A lysine on one of the target's helices was the landmark of this site, a positive charge set among leucines and aromatic rings, with a loop and a strand nearby. The target was an ABM domain-containing protein from Alphaproteobacteria, and the binder was a 77-residue minibinder. Every structure here was predicted, and every judgment of binding was computed from those models rather than measured.

Target sequence: MSWKPVVRMAELEIDPGAIETYRALLAEEIEASVALEDGVLSLNAVSIRDNPNKIRILEVYANREAYEAHLQTPHFLKYKTETSGMVTALTLIDVDPIAMRSKP

Starting binder: MFSKEIREAVVKFAKEVIENPDKMEEKALELFYLLIKYESSPNKEVREMAWFLSGKVAKIILKLYKRRKELEKLIKQ

The predicted pose of the binder on its target:
Amino acid sequence: MSWKPVVRMAELEIDPGAIETYRALLAEEIEASVALEDGVLSLNAVSIRDNPNKIRILEVYANREAYEAHLQTPHFLKYKTETSGMVTALTLIDVDPIAMRSKP
Amino acid sequence: MFSKEIREAVVKFAKEVIENPDKMEEKALELFYLLIKYESSPNKEVREMAWFLSGKVAKIILKLYKRRKELEKLIKQ
């Protein structure tokens, strides 16, 4: 029995010429992921108010198996395919949860 | 070092698919996972190569998935 959520914080920079398209693709991917995958517990993306090309995503998966399944979904693959030329920087920040709570 | 690992992974993928074409989807997924890891490389050139290649591999995997779904419909009809 393993309760080990996979928690990732992603920092992205997006080509300014692609930001509106990228936001639409990211929103579509997030909606599909939460709706279709029980193992995707939370996906929340924001842009920095004074630098809208800078995106921050907090990702919470139930376990490693759920994270790996997510990478194989058609909606994630579509996102990767269509955004491949739009992301100019990606940084993962290792995070340890302090508290992870959501309303039902 | 990461560039060398990416080159070796692409060559390994090609060789394995040539030897066993039935495993192309499985091997493409293995390569995809490796490229996803390198997208967070501290080396800018490695990140850019990984992001570009993972997009190409994602396209391949998606096409194979769609083809398999089409075949499943034929069997059920």

That lysine, Lys80, formed a salt bridge with Glu39 on the binder's second helix and a hydrogen bond with Ser54 on its third. Each swap was made on the best design so far, initially the starting binder.

The first design changed Phe32 to Ser in the binder's second helix, and predicted affinity decreased sharply. The ring had rested against the target's Leu71, Phe76, Leu77 and Lys80, whereas serine found no lasting partner. Binder Ile36 and Ala58 picked up contacts with this largely hydrophobic patch, but apparently could not compensate for a small polar residue at position 32.

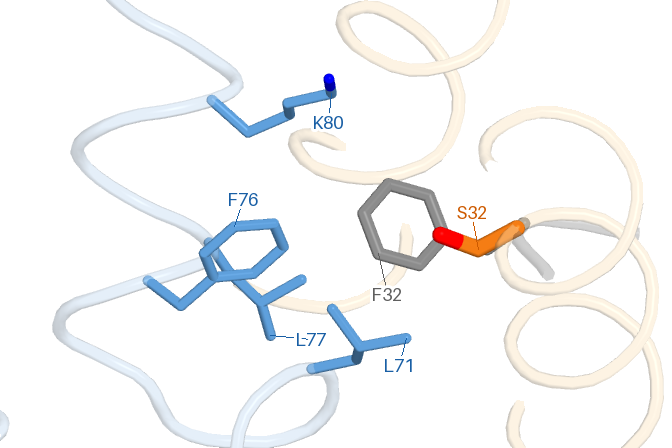
Phe32 to Ser, with the old side chain in gray, the new one in orange, and target Leu71, Phe76, Leu77 and Lys80 in blue. Dashes in these pictures mark polar contacts in a single prediction; only those that persist from model to model count as bonds in the text.

Swapping Gly55 to Leu, in the third helix, was strongly disfavored by the calculation. Glycine had only grazed target Lys80, Thr81 and Ser84. Leucine reached Ser84, but binder Ala58 lost target Leu77, and the backbone of binder Lys59 lost its hydrogen bond to Thr81. The added bulk probably propped the helices apart.

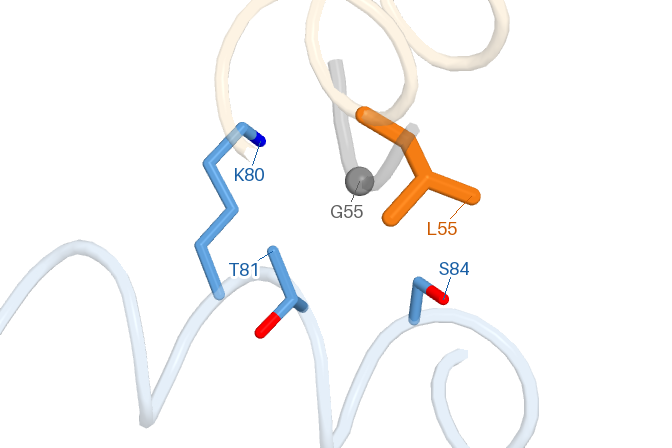
Gly55 to Leu, beside target Lys80, Thr81 and Ser84.

Next door, Ser54 to Gln gave a much poorer predicted binder. Serine had hydrogen-bonded to target Lys80. The longer glutamine may not have fitted that spacing, but the complex could not be modelled reliably, so no new contacts were available to explain the result.

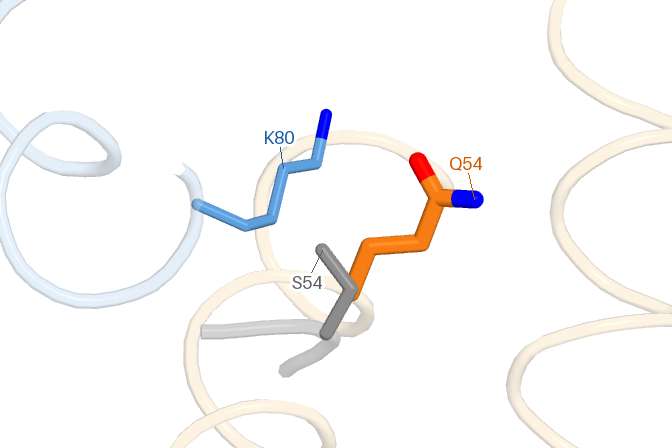
Ser54 to Gln, shown with target Lys80.

Changing Ala58 to Val, a turn further along, was predicted to diminish binding greatly. Alanine had touched target Leu77, and valine added Lys80 and Thr81. On the binder's second helix, however, Leu29 lost target Gln72, and Phe32 lost target Leu71 and Phe76. The branched side chain seemed to gain local contact at the expense of the neighboring helix.

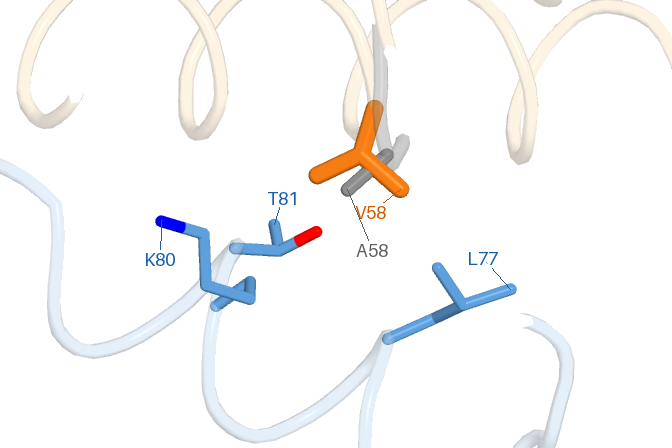
Ala58 to Val, with target Leu77, Lys80 and Thr81.

With Gly55 to Tyr, predicted affinity decreased steeply. The ring met target Lys80 and Ser84, but the binder shifted, its Ala58 leaving target Leu77 and its Lys59 leaving target Thr81. An aliphatic and an aromatic replacement had now disrupted the same stretch, suggesting little room for bulk at position 55.

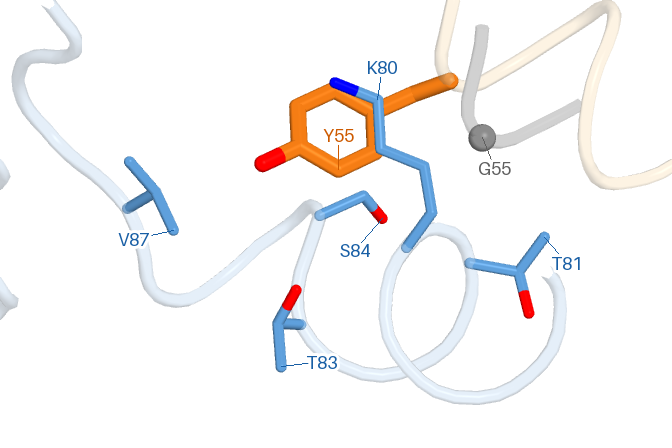
Gly55 to Tyr, near target Lys80, Thr81, Thr83, Ser84 and Val87.

Trp51 to Thr, earlier in the third helix, left predicted affinity essentially unchanged, and the swap was not kept. Tryptophan had covered target Ser84, Val87 and Leu90, of which threonine retained only Val87. A new hydrogen bond from binder Ser40 to the backbone of target Leu92 may have offset the loss.

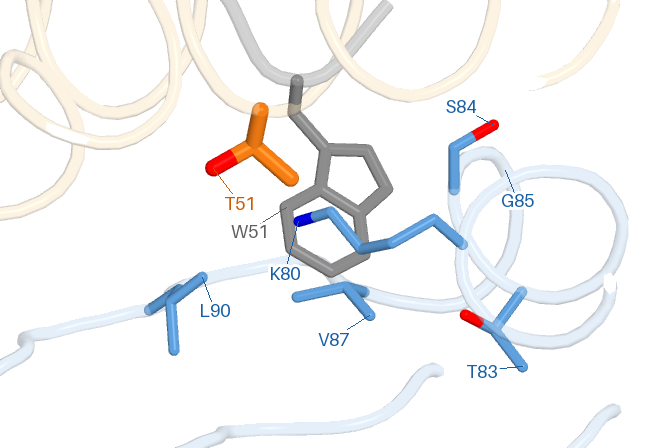
Trp51 to Thr, with target residues including Ser84, Val87 and Leu90.

The calculation neither favored nor disfavored Phe32 to Leu, so phenylalanine stayed. Leucine only brushed target Leu71 and Leu77, while binder Ile36 reached target Leu71 and Phe76, and binder Ala58 reached target Lys80. The same compensating contacts had appeared with serine, so leucine's hydrophobic bulk was the likelier reason it was tolerated.

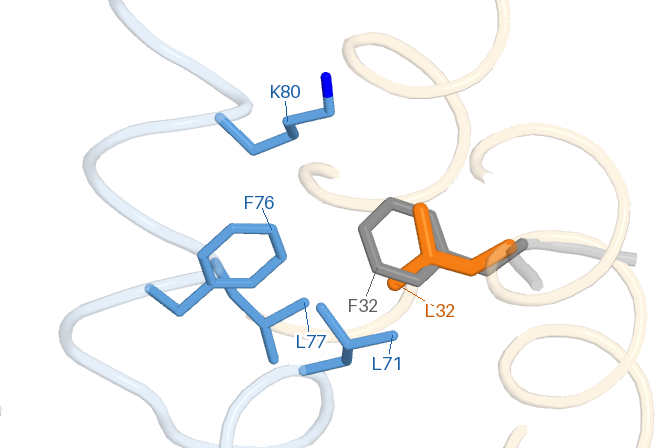
Phe32 to Leu, facing target Leu71, Phe76, Leu77 and Lys80.

Tyr33 to Lys, at the adjacent position, produced a comparable predicted binder and was not carried forward. Tyrosine had lain against target Glu68 and Leu71 and hydrogen-bonded to the Glu68 backbone. Lysine merely skimmed those residues and Gln72, while binder Trp51 gained target Ala89. The tyrosine's contacts therefore looked dispensable.

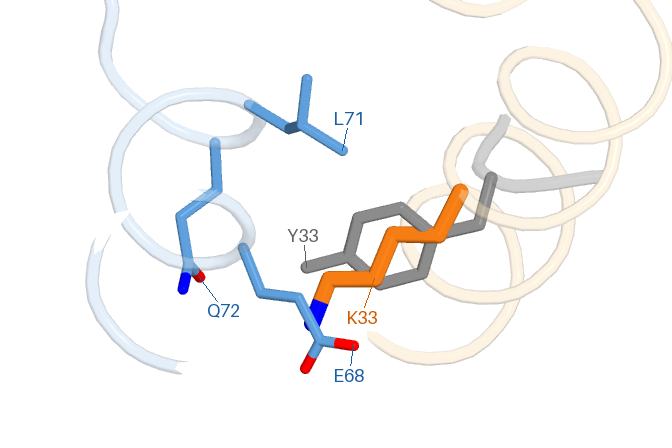
Tyr33 to Lys, alongside target Glu68, Leu71 and Gln72.

Tyr65 to Arg, further down the third helix, was predicted to boost binding substantially. Tyrosine had leaned on target Pro74, whereas arginine hydrogen-bonded to both the backbone and the side chain of target Gln72. Its long reach and donor-rich tip plausibly suited this polar edge. Elsewhere on the binder, Ile36 gained target Leu71, while Leu29 and Leu62 lost target Gln72 and Pro74, respectively. This became the best design so far, and later designs carried Arg65.

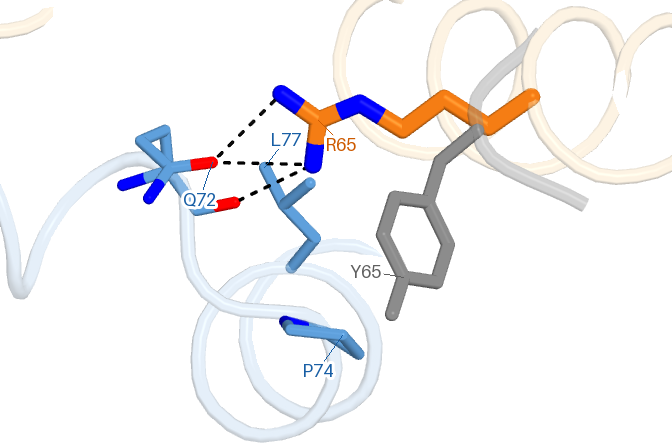
Tyr65 to Arg, with target Gln72, Pro74 and Leu77.

On that background, Tyr33 to Pro was heavily disfavored by the calculation. Tyrosine's contact with target Leu71 vanished, binder Phe32 and Trp51 lost target Lys80, and binder Arg65 lost its bond to the side chain of target Gln72. Since lysine had been tolerated here, the likely cause was proline itself, which lacks a backbone amide hydrogen and can distort a helix.

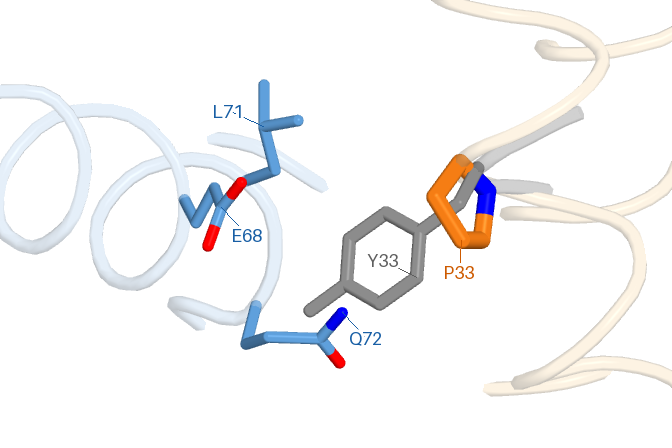
Tyr33 to Pro, opposite target Glu68, Leu71 and Gln72.

Predicted affinity held steady after Lys59 to Leu in the third helix, and lysine was retained. Both residues touched target Thr81 and hydrogen-bonded to it through their own backbone, an interaction that needs no charged side chain. Binder Ile36 lost target Leu71 at no evident cost.

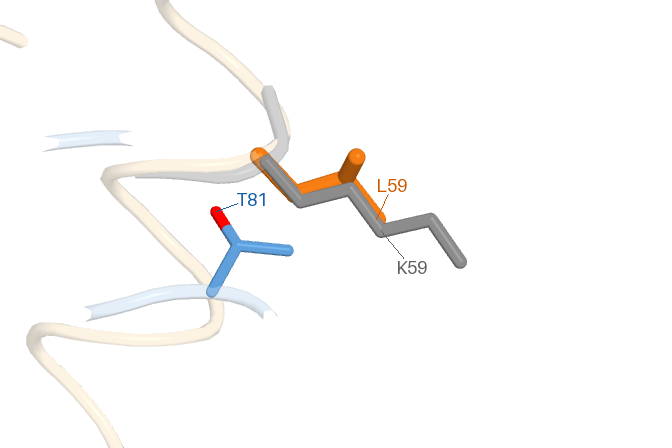
Lys59 to Leu, next to target Thr81.

The design with Trp51 to Ser was a far poorer predicted binder. In the Arg65 background, tryptophan spanned target Leu12, Tyr79, Lys80, Ser84, Val87 and Leu90, while serine scarcely reached Lys80, Ser84 and Val87. Threonine may have been tolerated earlier because of its extra methyl group and the accompanying new hydrogen bond, or because tryptophan was then less engaged. The different backgrounds left that question open.

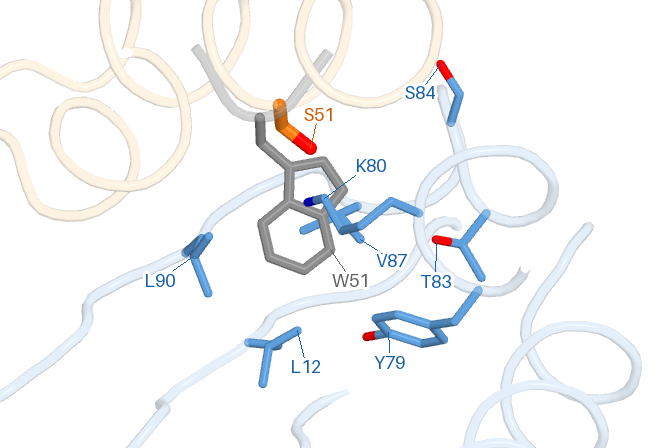
Trp51 to Ser, among target Leu12, Tyr79, Lys80, Thr83, Ser84, Val87 and Leu90.

Arg47 to Phe, near the start of the third helix, was predicted to diminish binding. Arginine had touched target Leu90 and hydrogen-bonded to its backbone. Phenylalanine lay along target Val87 through Leu90 but could not supply that bond. Despite gains elsewhere, binder Ile36, Glu39 and Trp51 also lost contacts. The strand's backbone may have been better served by a donor than by more hydrophobic surface.

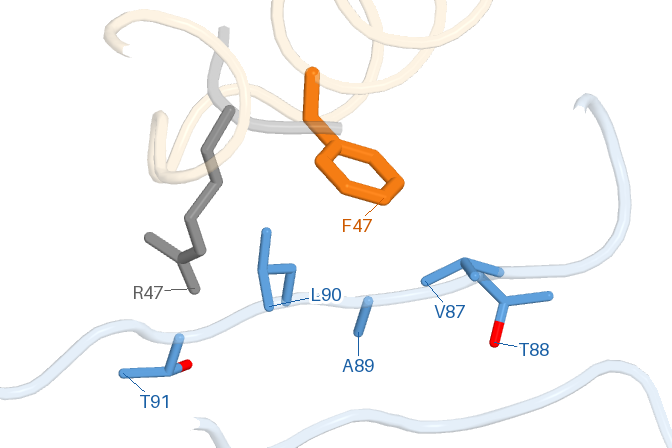
Arg47 to Phe, along target Val87, Thr88, Ala89, Leu90 and Thr91.

After the neighboring swap, Glu48 to Val, predicted affinity increased. Glutamate had contacted target Ala89, and valine met Thr88 as well, its compact, uncharged side chain probably suiting these small strand residues. Binder Trp51 gained hydrogen bonds to target Thr83, and the backbone of binder Phe52 bonded to target Ser84, although binder Ile36 lost target Leu71. Val48 joined Arg65 in the best design so far.

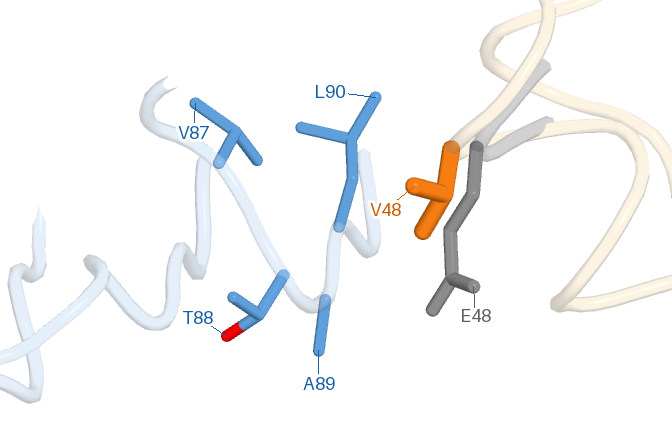
Glu48 to Val, beside target Val87, Thr88, Ala89 and Leu90.

The calculation disfavored Glu39 to Ile in the second helix. Isoleucine kept the contact with target Leu90 and added Leu92, but gave up the salt bridge to Lys80. New hydrogen bonds formed elsewhere, while those from binder Trp51 to the side chain of target Thr83 and from binder Phe52 to target Ser84 disappeared. Losing the charge pair was a plausible cause.

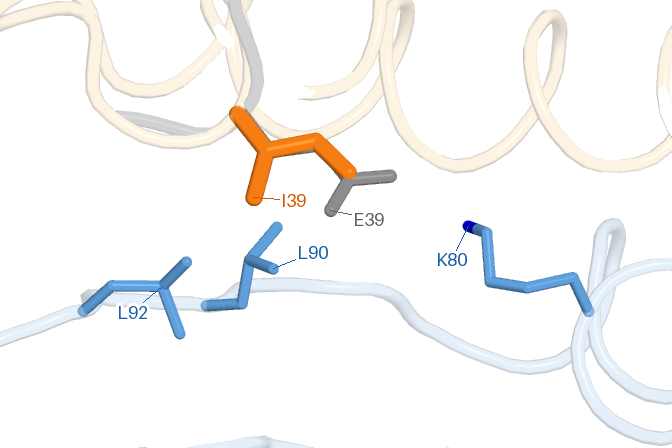
Glu39 to Ile, with target Lys80, Leu90 and Leu92.

Leu29 to Thr, earlier in that helix, made no appreciable difference to predicted affinity and was not adopted. Either side chain made only glancing contact with target Gln72, as expected at the rim of an interface. Binder Tyr33 gained a hydrogen bond to Gln72, while binder Leu62 lost target Lys78.

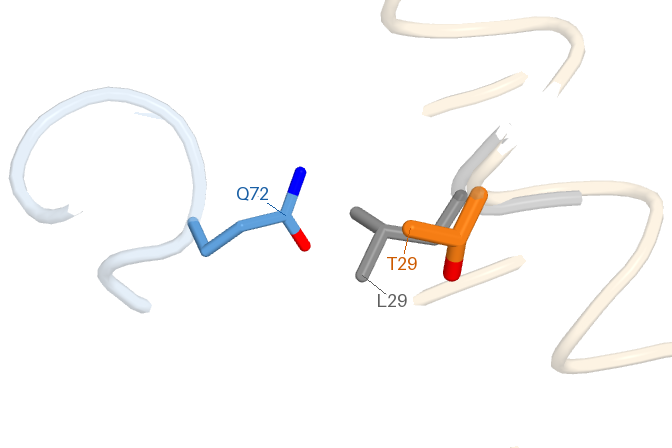
Leu29 to Thr, near target Gln72.

The best design overall combined Tyr65 to Arg with Glu48 to Val. It was a much better predicted binder than the starting design, and its interface was modelled with confidence.

Final binder: MFSKEIREAVVKFAKEVIENPDKMEEKALELFYLLIKYESSPNKEVRVMAWFLSGKVAKIILKLRKRRKELEKLIKQ

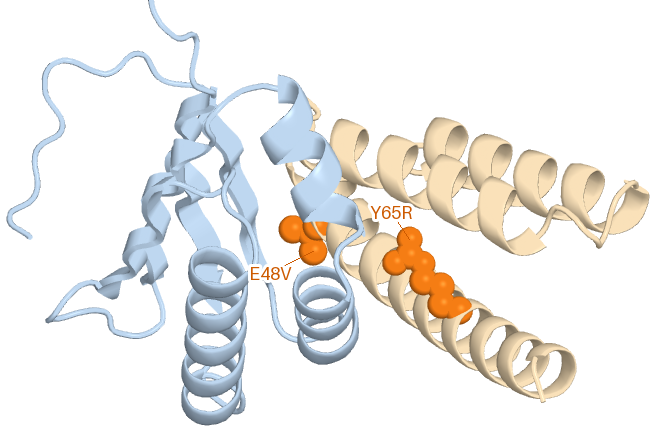
The whole final complex, with the target in pale blue, the binder in pale orange, and the side chains of binder Val48 and Arg65 as orange spheres.

Taken together, the predictions favored a close-fitting hydrophobic center supported by well-placed polar groups. Binder position 32 called for a sizable nonpolar side chain, phenylalanine or leucine, facing target Leu71 and Leu77. Binder Trp51 covered the region around target Val87 and Leu90, although threonine had sufficed in the starting background. Target Lys80 was best partnered by an acid at binder position 39 and a short hydroxyl side chain at 54. At one end of the site, the calculation preferred binder Arg65 for bonding to target Gln72. At the other, it preferred binder Arg47 for the backbone of target Leu90, and a compact valine at 48 against target Thr88 and Ala89.

Binder positions 29, 33 and 59 each tolerated a swap without predicted gain. The predictions argued against added bulk at the binder's Gly55 or Ala58, glutamine at 54, serine at 32 or 51, proline at 33, and trading the polar interactions at 39 or 47 for more hydrophobic contact.